Interviewer: The target is N-acetylserotonin O-methyltransferase-like protein isoform X2, from Apocrita, possibly just one domain of it: MLESTVQVLASGRTILASGSPRRQDIMRHLRINAEVVPSLYDEKLDRSKYKGHGEYVQDIAKYKVHEVYERLKGDLVPPSLIIGGDTMVTMGDVIYGKPRSEVEAFQMLSSLANKQHIVYTGVCLKTPKSELQFYEAAKVKFGDISEKQIREYIKTGIKQEATVFRV

The starting minibinder is: MDEYIVDIEIDENTITVTVYDPDGKELMTVEGNKDTFDPLILRDHTVLVMGPDKPVKIRIRYR

Predicted starting complex, target first:
């Protein structure tokens, strides 16, 4: 687990380069006092240049961090640590985006029943002198998921940011 | 109140979490790197399989 390493690194001005409430919750869980500076990186990264989803999401996290670093490095008190990340849900070559409606959310969640999907999380940690980047691939297999379970989840999960997808 | 069972297996590099319903039916399995695993993945997925906003009992078993 990287949390003890991040806690040691977070002794000075620490930036979370994400507006994601989920990532802010992770910082709170880790007891890291991070200043939130959402990245302005436009995710134009060409997926076809990557052999796998992990390498792709790792670079997205890196470019988010780099954009914020470039904006803040000239500050009177520049960042001592910038933390960035990106997460995607995949099944084979398919990347599940944010559902645009409850109907689409139902269809997407139904497709995961009795199947394995992989959640890729890319991470970048940057200091003025060094950078660490990696990805995590969590393999998730659901059993049967009833229509009622999915509809109950959509009803509350979308509104509470506790979602399988980034909805 | 329903009691769900959460089996946790940790080997050298891998954490595997399996969730069973009260009848012993496997609801999901999550596998990841034990050092970098994001615990919020578990939260997001368990809410689906256990039901949001339901009081449940959880028995944790390590292997």
């Amino acid at each position: 687990m990287l949390e003890s390493t991040v806690q040691v690194l977070a002794s000075g001005r620490t930036i979370l380069a994400s507006g994601s409430p989920r990532r802010q919750d992770i910082m709170r869980h880790l007891r890291i006092n991070a200043e939130v500076v959402p990245s302005l990186y436009d995710e134009k990264l060409d997926r076809s240049k990557y052999k796998g989803h992990g390498e792709y999401v790792q670079d997205i996290a890196k470019y988010k961090v780099h954009e914020v670093y470039e904006r803040l490095k000239g500050d009177l008190v520049p960042p001592s640590l910038i933390i960035g990340g990106d997460t995607m849900v995949t099944m084979g070559d398919v990347i599940y985006g944010k559902p645009r409606s409850e109907v689409e959310a139902f269809q997407m969640l139904s497709s995961l029943a009795n199947k394995q999907h992989i959640v890729y999380t890319g991470v970048c940690l940057k200091t003025p002198k060094s950078e660490l980047q990696f990805y995590e691939a969590a393999k998730v297999k659901f059993g049967d998921i009833s229509e009622k379970q999915i509809r109950e989840y959509i009803k509350t999960g979308i509104k509470q940011e506790a979602t399988v997808f980034r909805v | 109140m329903d009691e769900y069972i959460v089996d946790i297996e940790i080997d050298e590099n891998t954490i595997t979490v399996t969730v069973y319903d009260p009848d012993g039916k496997e609801l999901m399995t999550v596998e990841g790197n034990k050092d970098t695993f994001d615990p919020l993945i578990l939260r997001d997925h368990t809410v689906l399989v256990m039901g949001p906003d339901k009081p449940v009992k959880i028995r944790i078993r390590y292997r």

Designer: All structures and outcomes here are computed predictions, with no experimental check.

Interviewer: Do the binder substitutions Leu48→Lys and Lys54→Gln impair binding?

Designer: Yes, predicted binding is severely impaired, and no reliable complex emerges. Leu48, in the binder's helix, packs against target Phe142 and Tyr153, while Lys54, in a loop, makes no steady contact. Putting a charge against those aromatic rings is the likelier problem.

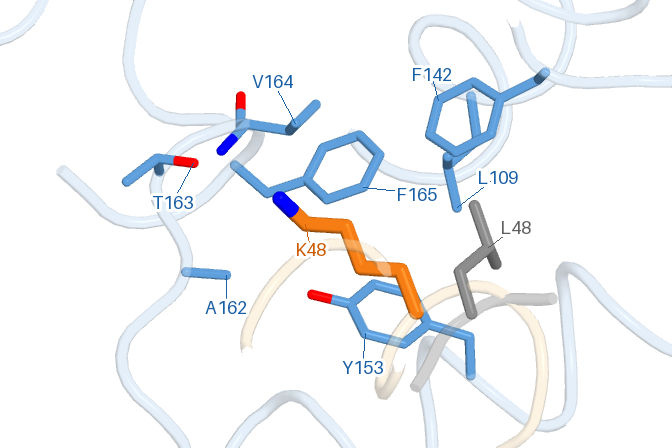
Leu48→Lys near target Phe142 and Tyr153, with the old side chain gray, the new one orange and target residues blue. The close-ups each come from a single predicted structure, whose polar contacts are dashed; the discussion ignores those that don't recur across predictions.

Interviewer: I'm curious whether Glu31→Ala with Arg43→Lys holds the target more firmly than the incumbent, our best design so far.

Designer: No, far less firmly in the prediction, with no dependable pose. Glu31, on the binder's third strand, makes a backbone hydrogen bond with target Lys139, which alanine could also make. Arg43, in the helix, only grazes the target. These contacts don't explain the loss.

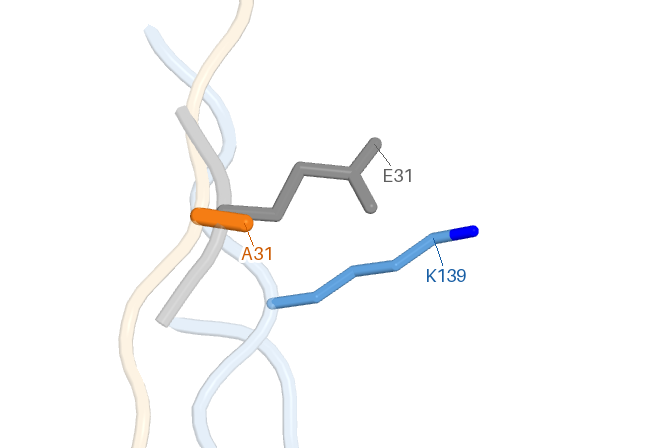
Glu31→Ala beside target Lys139.

Interviewer: What's the verdict on Pro39→Leu with Arg43→Glu?

Designer: Very unfavourable: predicted binding is much weaker and the placement uncertain. Binder Pro39 only brushes target His29, as Arg43 does target Asp25 and Ala162. Reversing a charge near an aspartate could hurt, as could altering the start of the helix.

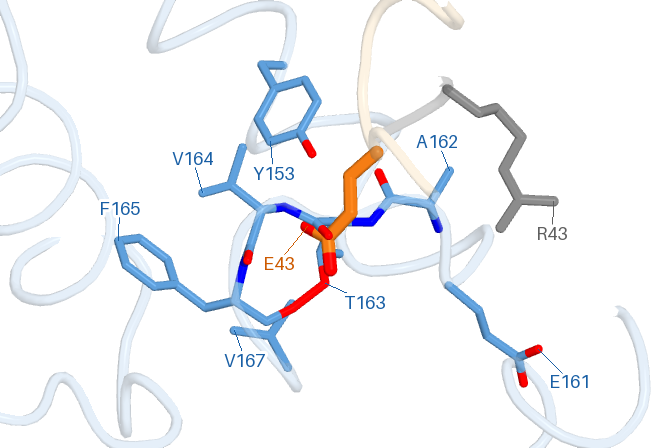
Arg43→Glu laid onto the earlier pose, near target Glu161, Ala162 and Thr163.

Interviewer: Does Leu27→Tyr with Leu40→Gly weaken binding?

Designer: Yes, it is predicted to. On the strand, Tyr27 keeps the backbone hydrogen bond to target Gly143. In the helix, Gly40 gives up leucine's packing against target Arg22 and Ile26, and binder Asp44 loses its backbone hydrogen bond to target Tyr153. Glycine's flexibility may unsettle the helix.

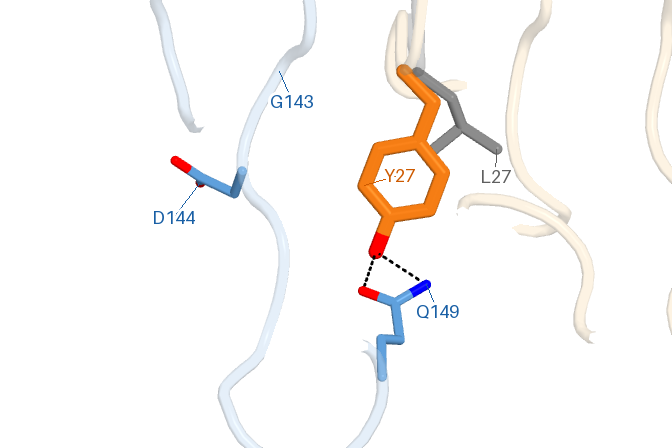
Leu27→Tyr near target Gly143, Asp144 and Gln149.

Interviewer: Is the target held more firmly with Glu31→Ala and Asp38→Gln?

Designer: No, much less firmly as modelled, without a convincing pose. Asp38, in the loop before the binder's helix, forms a salt bridge with target Arg22 that neutral glutamine cannot reproduce. But Ala31 has now appeared in two unsuccessful candidates, so either substitution could be responsible.

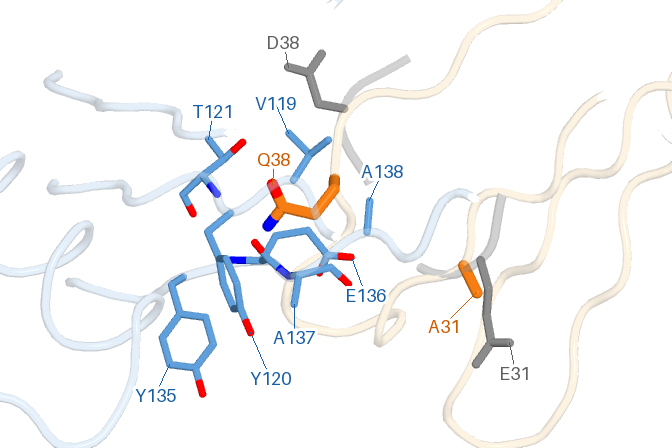
Asp38→Gln and Glu31→Ala laid onto the earlier pose, with target Tyr135, Glu136 and Ala137.

Interviewer: How do you judge Gly32→Ser with Ile41→Leu?

Designer: Favourably: predicted binding improves, making this the incumbent. Where the strand's glycine hardly reached the target, Ser32 hydrogen-bonds to target Glu136 and packs against Ala138. Leu41 rests on target Val119 as isoleucine did, and may suit the helix better. Binder Thr36 gains packing on target Glu136, though Leu40's packing on target Arg22 and Asp44's backbone bond to target Tyr153 go.

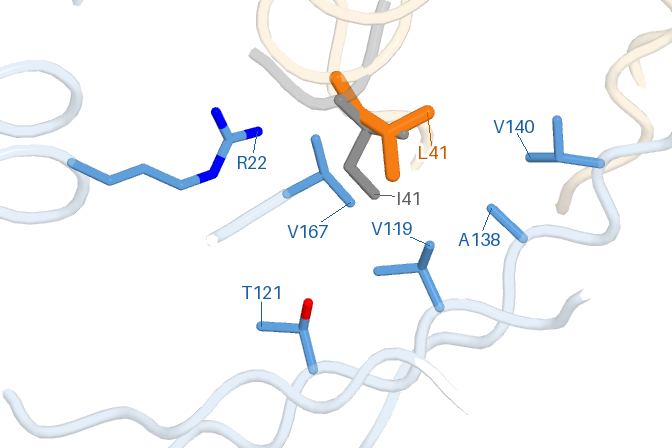
Ile41→Leu near target Val119, Ala138 and Val140.

Interviewer: Do Thr29→Arg and Ser32→Gly harm binding?

Designer: No, predicted binding is left about the same, and the incumbent stays. Arg29 preserves the strand's backbone bond with target Lys141. Gly32 surrenders serine's contacts and Thr36 stops packing on target Glu136, while Leu40 picks up target Asp25. This hints that Leu41 mattered more than Ser32, unless Arg29 is compensating.

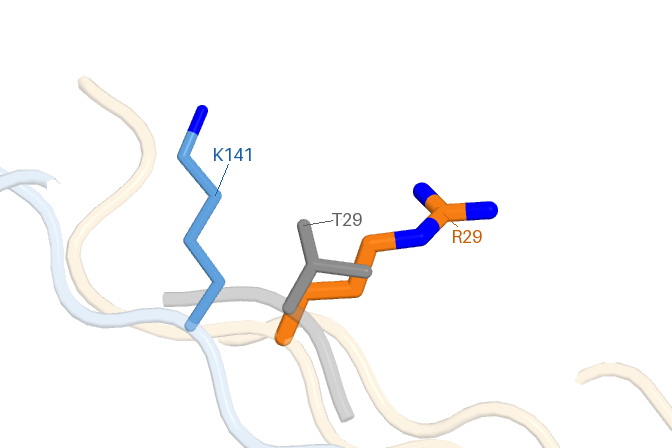
Thr29→Arg beside target Lys141.

Interviewer: Would Lys25→Arg, Glu26→Asp and Leu48→Arg give a firmer hold?

Designer: No, a far weaker one is predicted, with no trustworthy pose. The two loop substitutions keep their charges, at Lys25's salt bridge to target Asp144 and Glu26's glancing contact with target Gly143. Leu48, however, now nestles among target Phe142, Ile145, Ile150 and Tyr153. Like lysine, arginine probably suits that oily patch poorly.

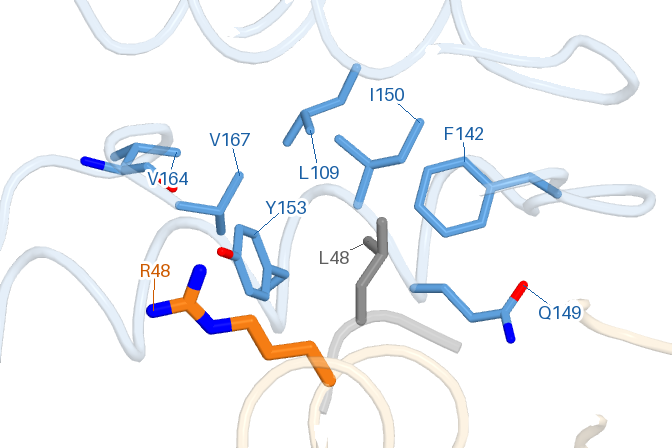
Leu48→Arg laid onto the earlier pose, near target Phe142, Ile150 and Tyr153.

Interviewer: What's the verdict on Leu41→Gln with Asp44→Asn?

Designer: Unfavourable, with weaker computed binding. Gln41 still meets target Val119, but offers a polar amide to a nonpolar side chain. Asn44 packs on target Thr163, where aspartate only skimmed Tyr153 and Val167. Lost hydrophobicity or lost charge might each account for the decline.

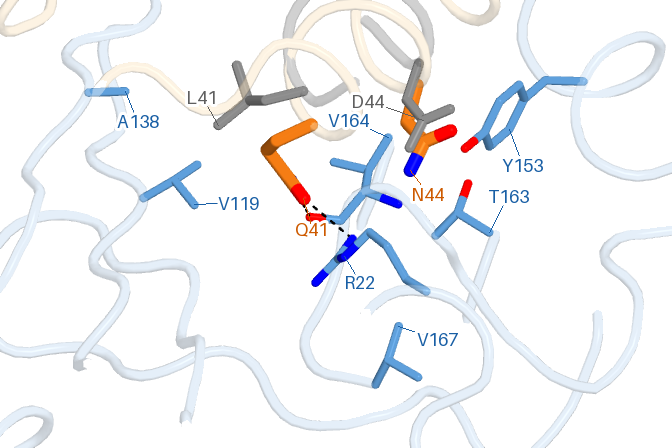
Leu41→Gln and Asp44→Asn among target Arg22, Val119, Tyr153 and Thr163.

Interviewer: Is binding impaired by Glu31→Asp with Leu40→Ile?

Designer: Yes, greatly in the prediction, and the binder has no assured position. Glu31 bonds to target Lys139 through its backbone, and Leu40 now only brushes target Arg22, Asp25 and Ile26, so contacts say little. Aspartate is a poor strand former, and isoleucine, branched next to the backbone, is less comfortable in helices than leucine.

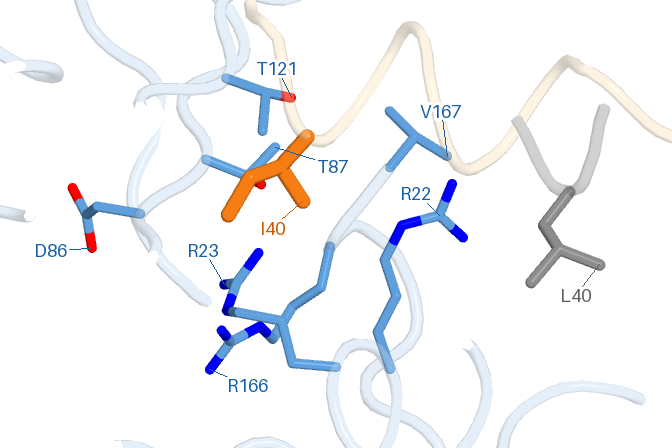
Leu40→Ile laid onto the earlier pose, near target Arg22, Arg23 and Arg166.

Interviewer: I wonder whether Lys25→Phe with Met28→Lys tightens the hold.

Designer: No, the modelled hold is far looser, with no credible arrangement. Phenylalanine cannot replace Lys25's salt bridge to target Asp144. Lysine brings a charge to the strand position where Met28 packs against target Val140 and Phe142. Either mismatch could be enough.

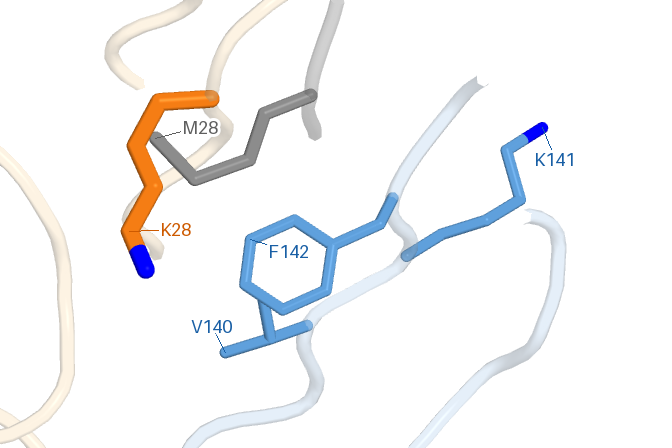
Met28→Lys laid onto the earlier pose, beside target Val140, Lys141 and Phe142.

Interviewer: And the verdict on Asp38→Glu with Leu40→Val?

Designer: Strongly unfavourable for predicted binding, with the pose unresolved. Glutamate retains the charge, but its extra length may spoil Asp38's pairing with target Arg22. Valine replaces a leucine that has little target contact and, like isoleucine, brings branching near the helix backbone.

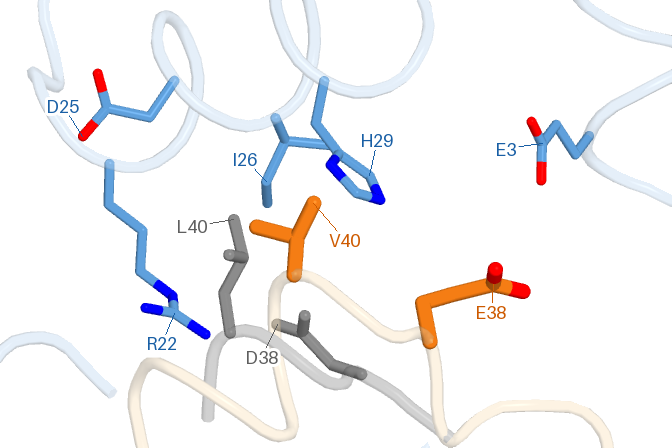
Leu40→Val and Asp38→Glu laid onto the earlier pose, near target Arg22, Asp25 and Ile26.

Interviewer: Do Leu27→Ser, Glu31→Lys and Ser32→Gly hurt binding?

Designer: Yes, predicted binding falls sharply, leaving no reliable pose. Gly32 removes serine's contacts with target Glu136 and Ala138, but was tolerated earlier. Binder positions 27 and 31 make backbone bonds to target Gly143 and Lys139. Serine may support the strand less well, and Lys31 could be repelled by target Lys139.

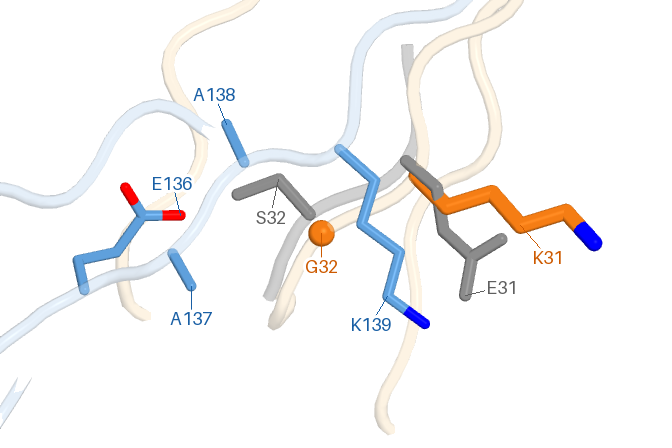
Ser32→Gly and Glu31→Lys laid onto the earlier pose, along target Glu136, Ala137, Ala138 and Lys139.

Interviewer: Does Leu40→Asp with Val47→Leu bind more firmly than the incumbent?

Designer: Yes, more firmly by prediction, and both are carried forward. In the helix, Leu47 extends valine's packing on target Tyr153 to Thr156 and Arg166, while binder Asp44 gains a hydrogen bond to the backbone of target Arg166. Asp40 only grazes target Arg22 and Ile26, so this position apparently needn't be hydrophobic. Aspartate may suit the helix's first turn, though the credit can't be divided.

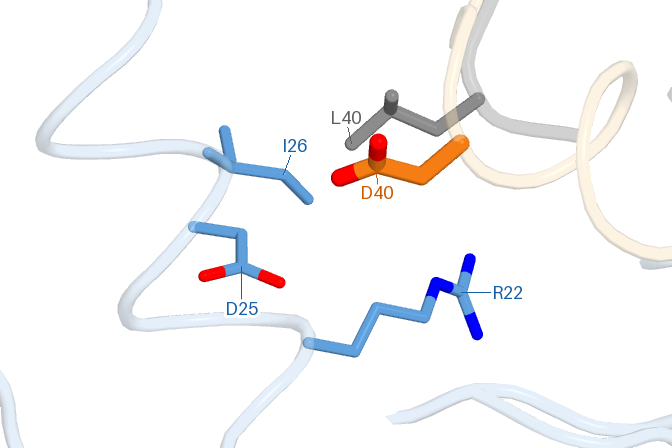
Leu40→Asp near target Arg22, Asp25 and Ile26.

Interviewer: What do you make of Glu31→Asp, Asp38→Glu and Leu48→Phe?

Designer: Unfavourable, with weaker binding expected. Asp31 keeps the backbone bond to target Lys139. Glu38 loses the salt bridge to target Arg22, packing on Ile26 and nearing the like-charged Glu136. Phe48 extends leucine's contacts to target Leu109 and Phe165, but binder Asp44 lets go of target Arg166. The added packing seemingly fails to offset the losses.

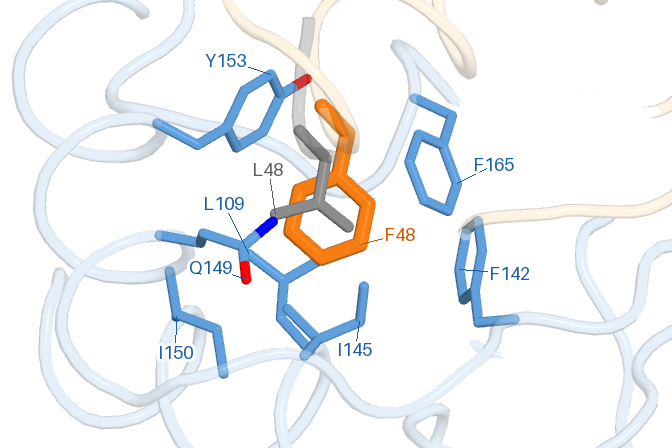
Leu48→Phe among target Leu109, Phe142, Ile145, Ile150, Tyr153 and Phe165.

Interviewer: Does Asp38→Gly with Asp44→Glu impair binding?

Designer: Yes, modelled binding is impaired. Gly38 forfeits the salt bridge to target Arg22. Glu44 keeps a hydrogen bond to target Tyr153 but loses aspartate's contacts with Phe165 and Arg166, and binder Leu48 slips off target Ile150. Aspartate's short reach and charge may fit both sites best.

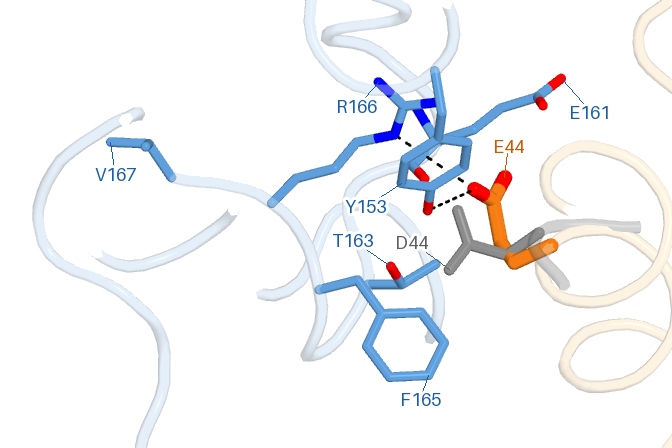
Asp44→Glu near target Tyr153, Phe165 and Arg166.

Interviewer: Is the target bound more firmly with Glu3→Pro, Thr16→Val and Val30→Met?

Designer: Yes, more firmly in the prediction, and this becomes the incumbent. Met30 packs from the third strand onto target Val140, as valine did. Position 3, in a loop, and position 16, on the second strand, have no steady target contact before or after. A snugger methionine or a steadier fold could help, but the contacts don't settle it.

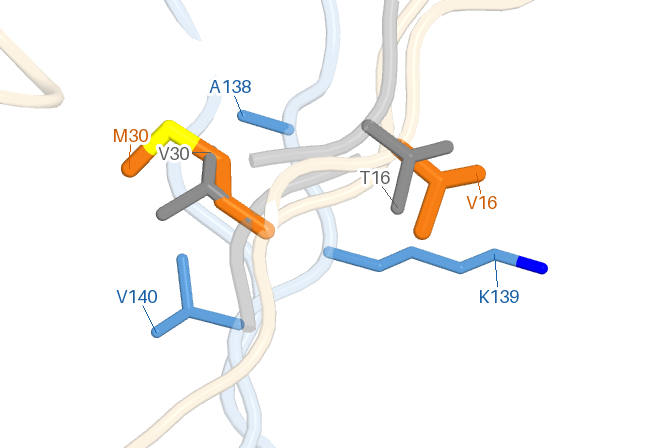
Val30→Met and Thr16→Val, with target Ala138, Lys139 and Val140.

Interviewer: Which design is best overall?

Designer: That one, which carries Pro3, Val16, Met30, Ser32, Asp40, Leu41 and Leu47. Its interface is confidently modelled, and its predicted binding is far better than the starting design's: MDPYIVDIEIDENTIVVTVYDPDGKELMTMESNKDTFDPDLLRDHTLLVMGPDKPVKIRIRYR

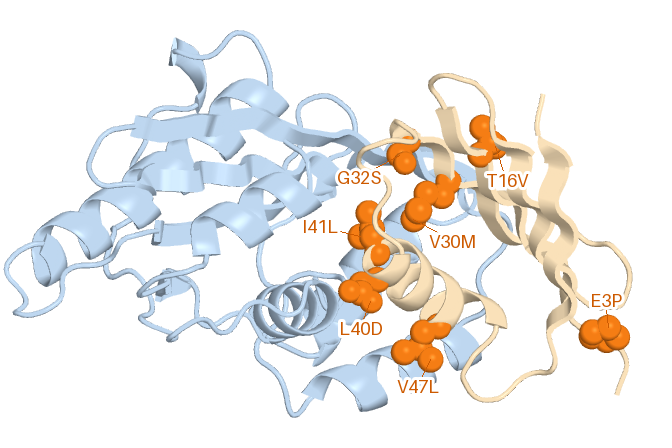
The final complex, with the target pale blue, the binder pale orange and side chains that differ from the start as orange spheres.

Interviewer: What does this target want from a binder?

Designer: The predictions favour a strand paired with the target's own, with a helix packed alongside. Binder positions 27, 29 and 31 make backbone bonds to target Gly143, Lys141 and Lys139, while nonpolar Met28 and Met30 cover target Phe142 and Val140.

In the helix, they favour leucines: at 41 against target Val119, at 47 against Tyr153 and Thr156, and at 48 in the patch around Phe142. Binder His45 and Val49 also pack on target Phe142 and hydrogen-bond to target His117 and Gln149 respectively, though neither is varied here.

Around that core, they favour binder Lys25 opposite target Asp144, Asp38 opposite target Arg22, and Asp44 beside target Arg166. They argue against positive charge at binder positions 28 and 48, glycine, valine or isoleucine at 40, and replacing Glu31, Asp38 or Asp44. Because every candidate combines substitutions, each of these preferences remains an inference.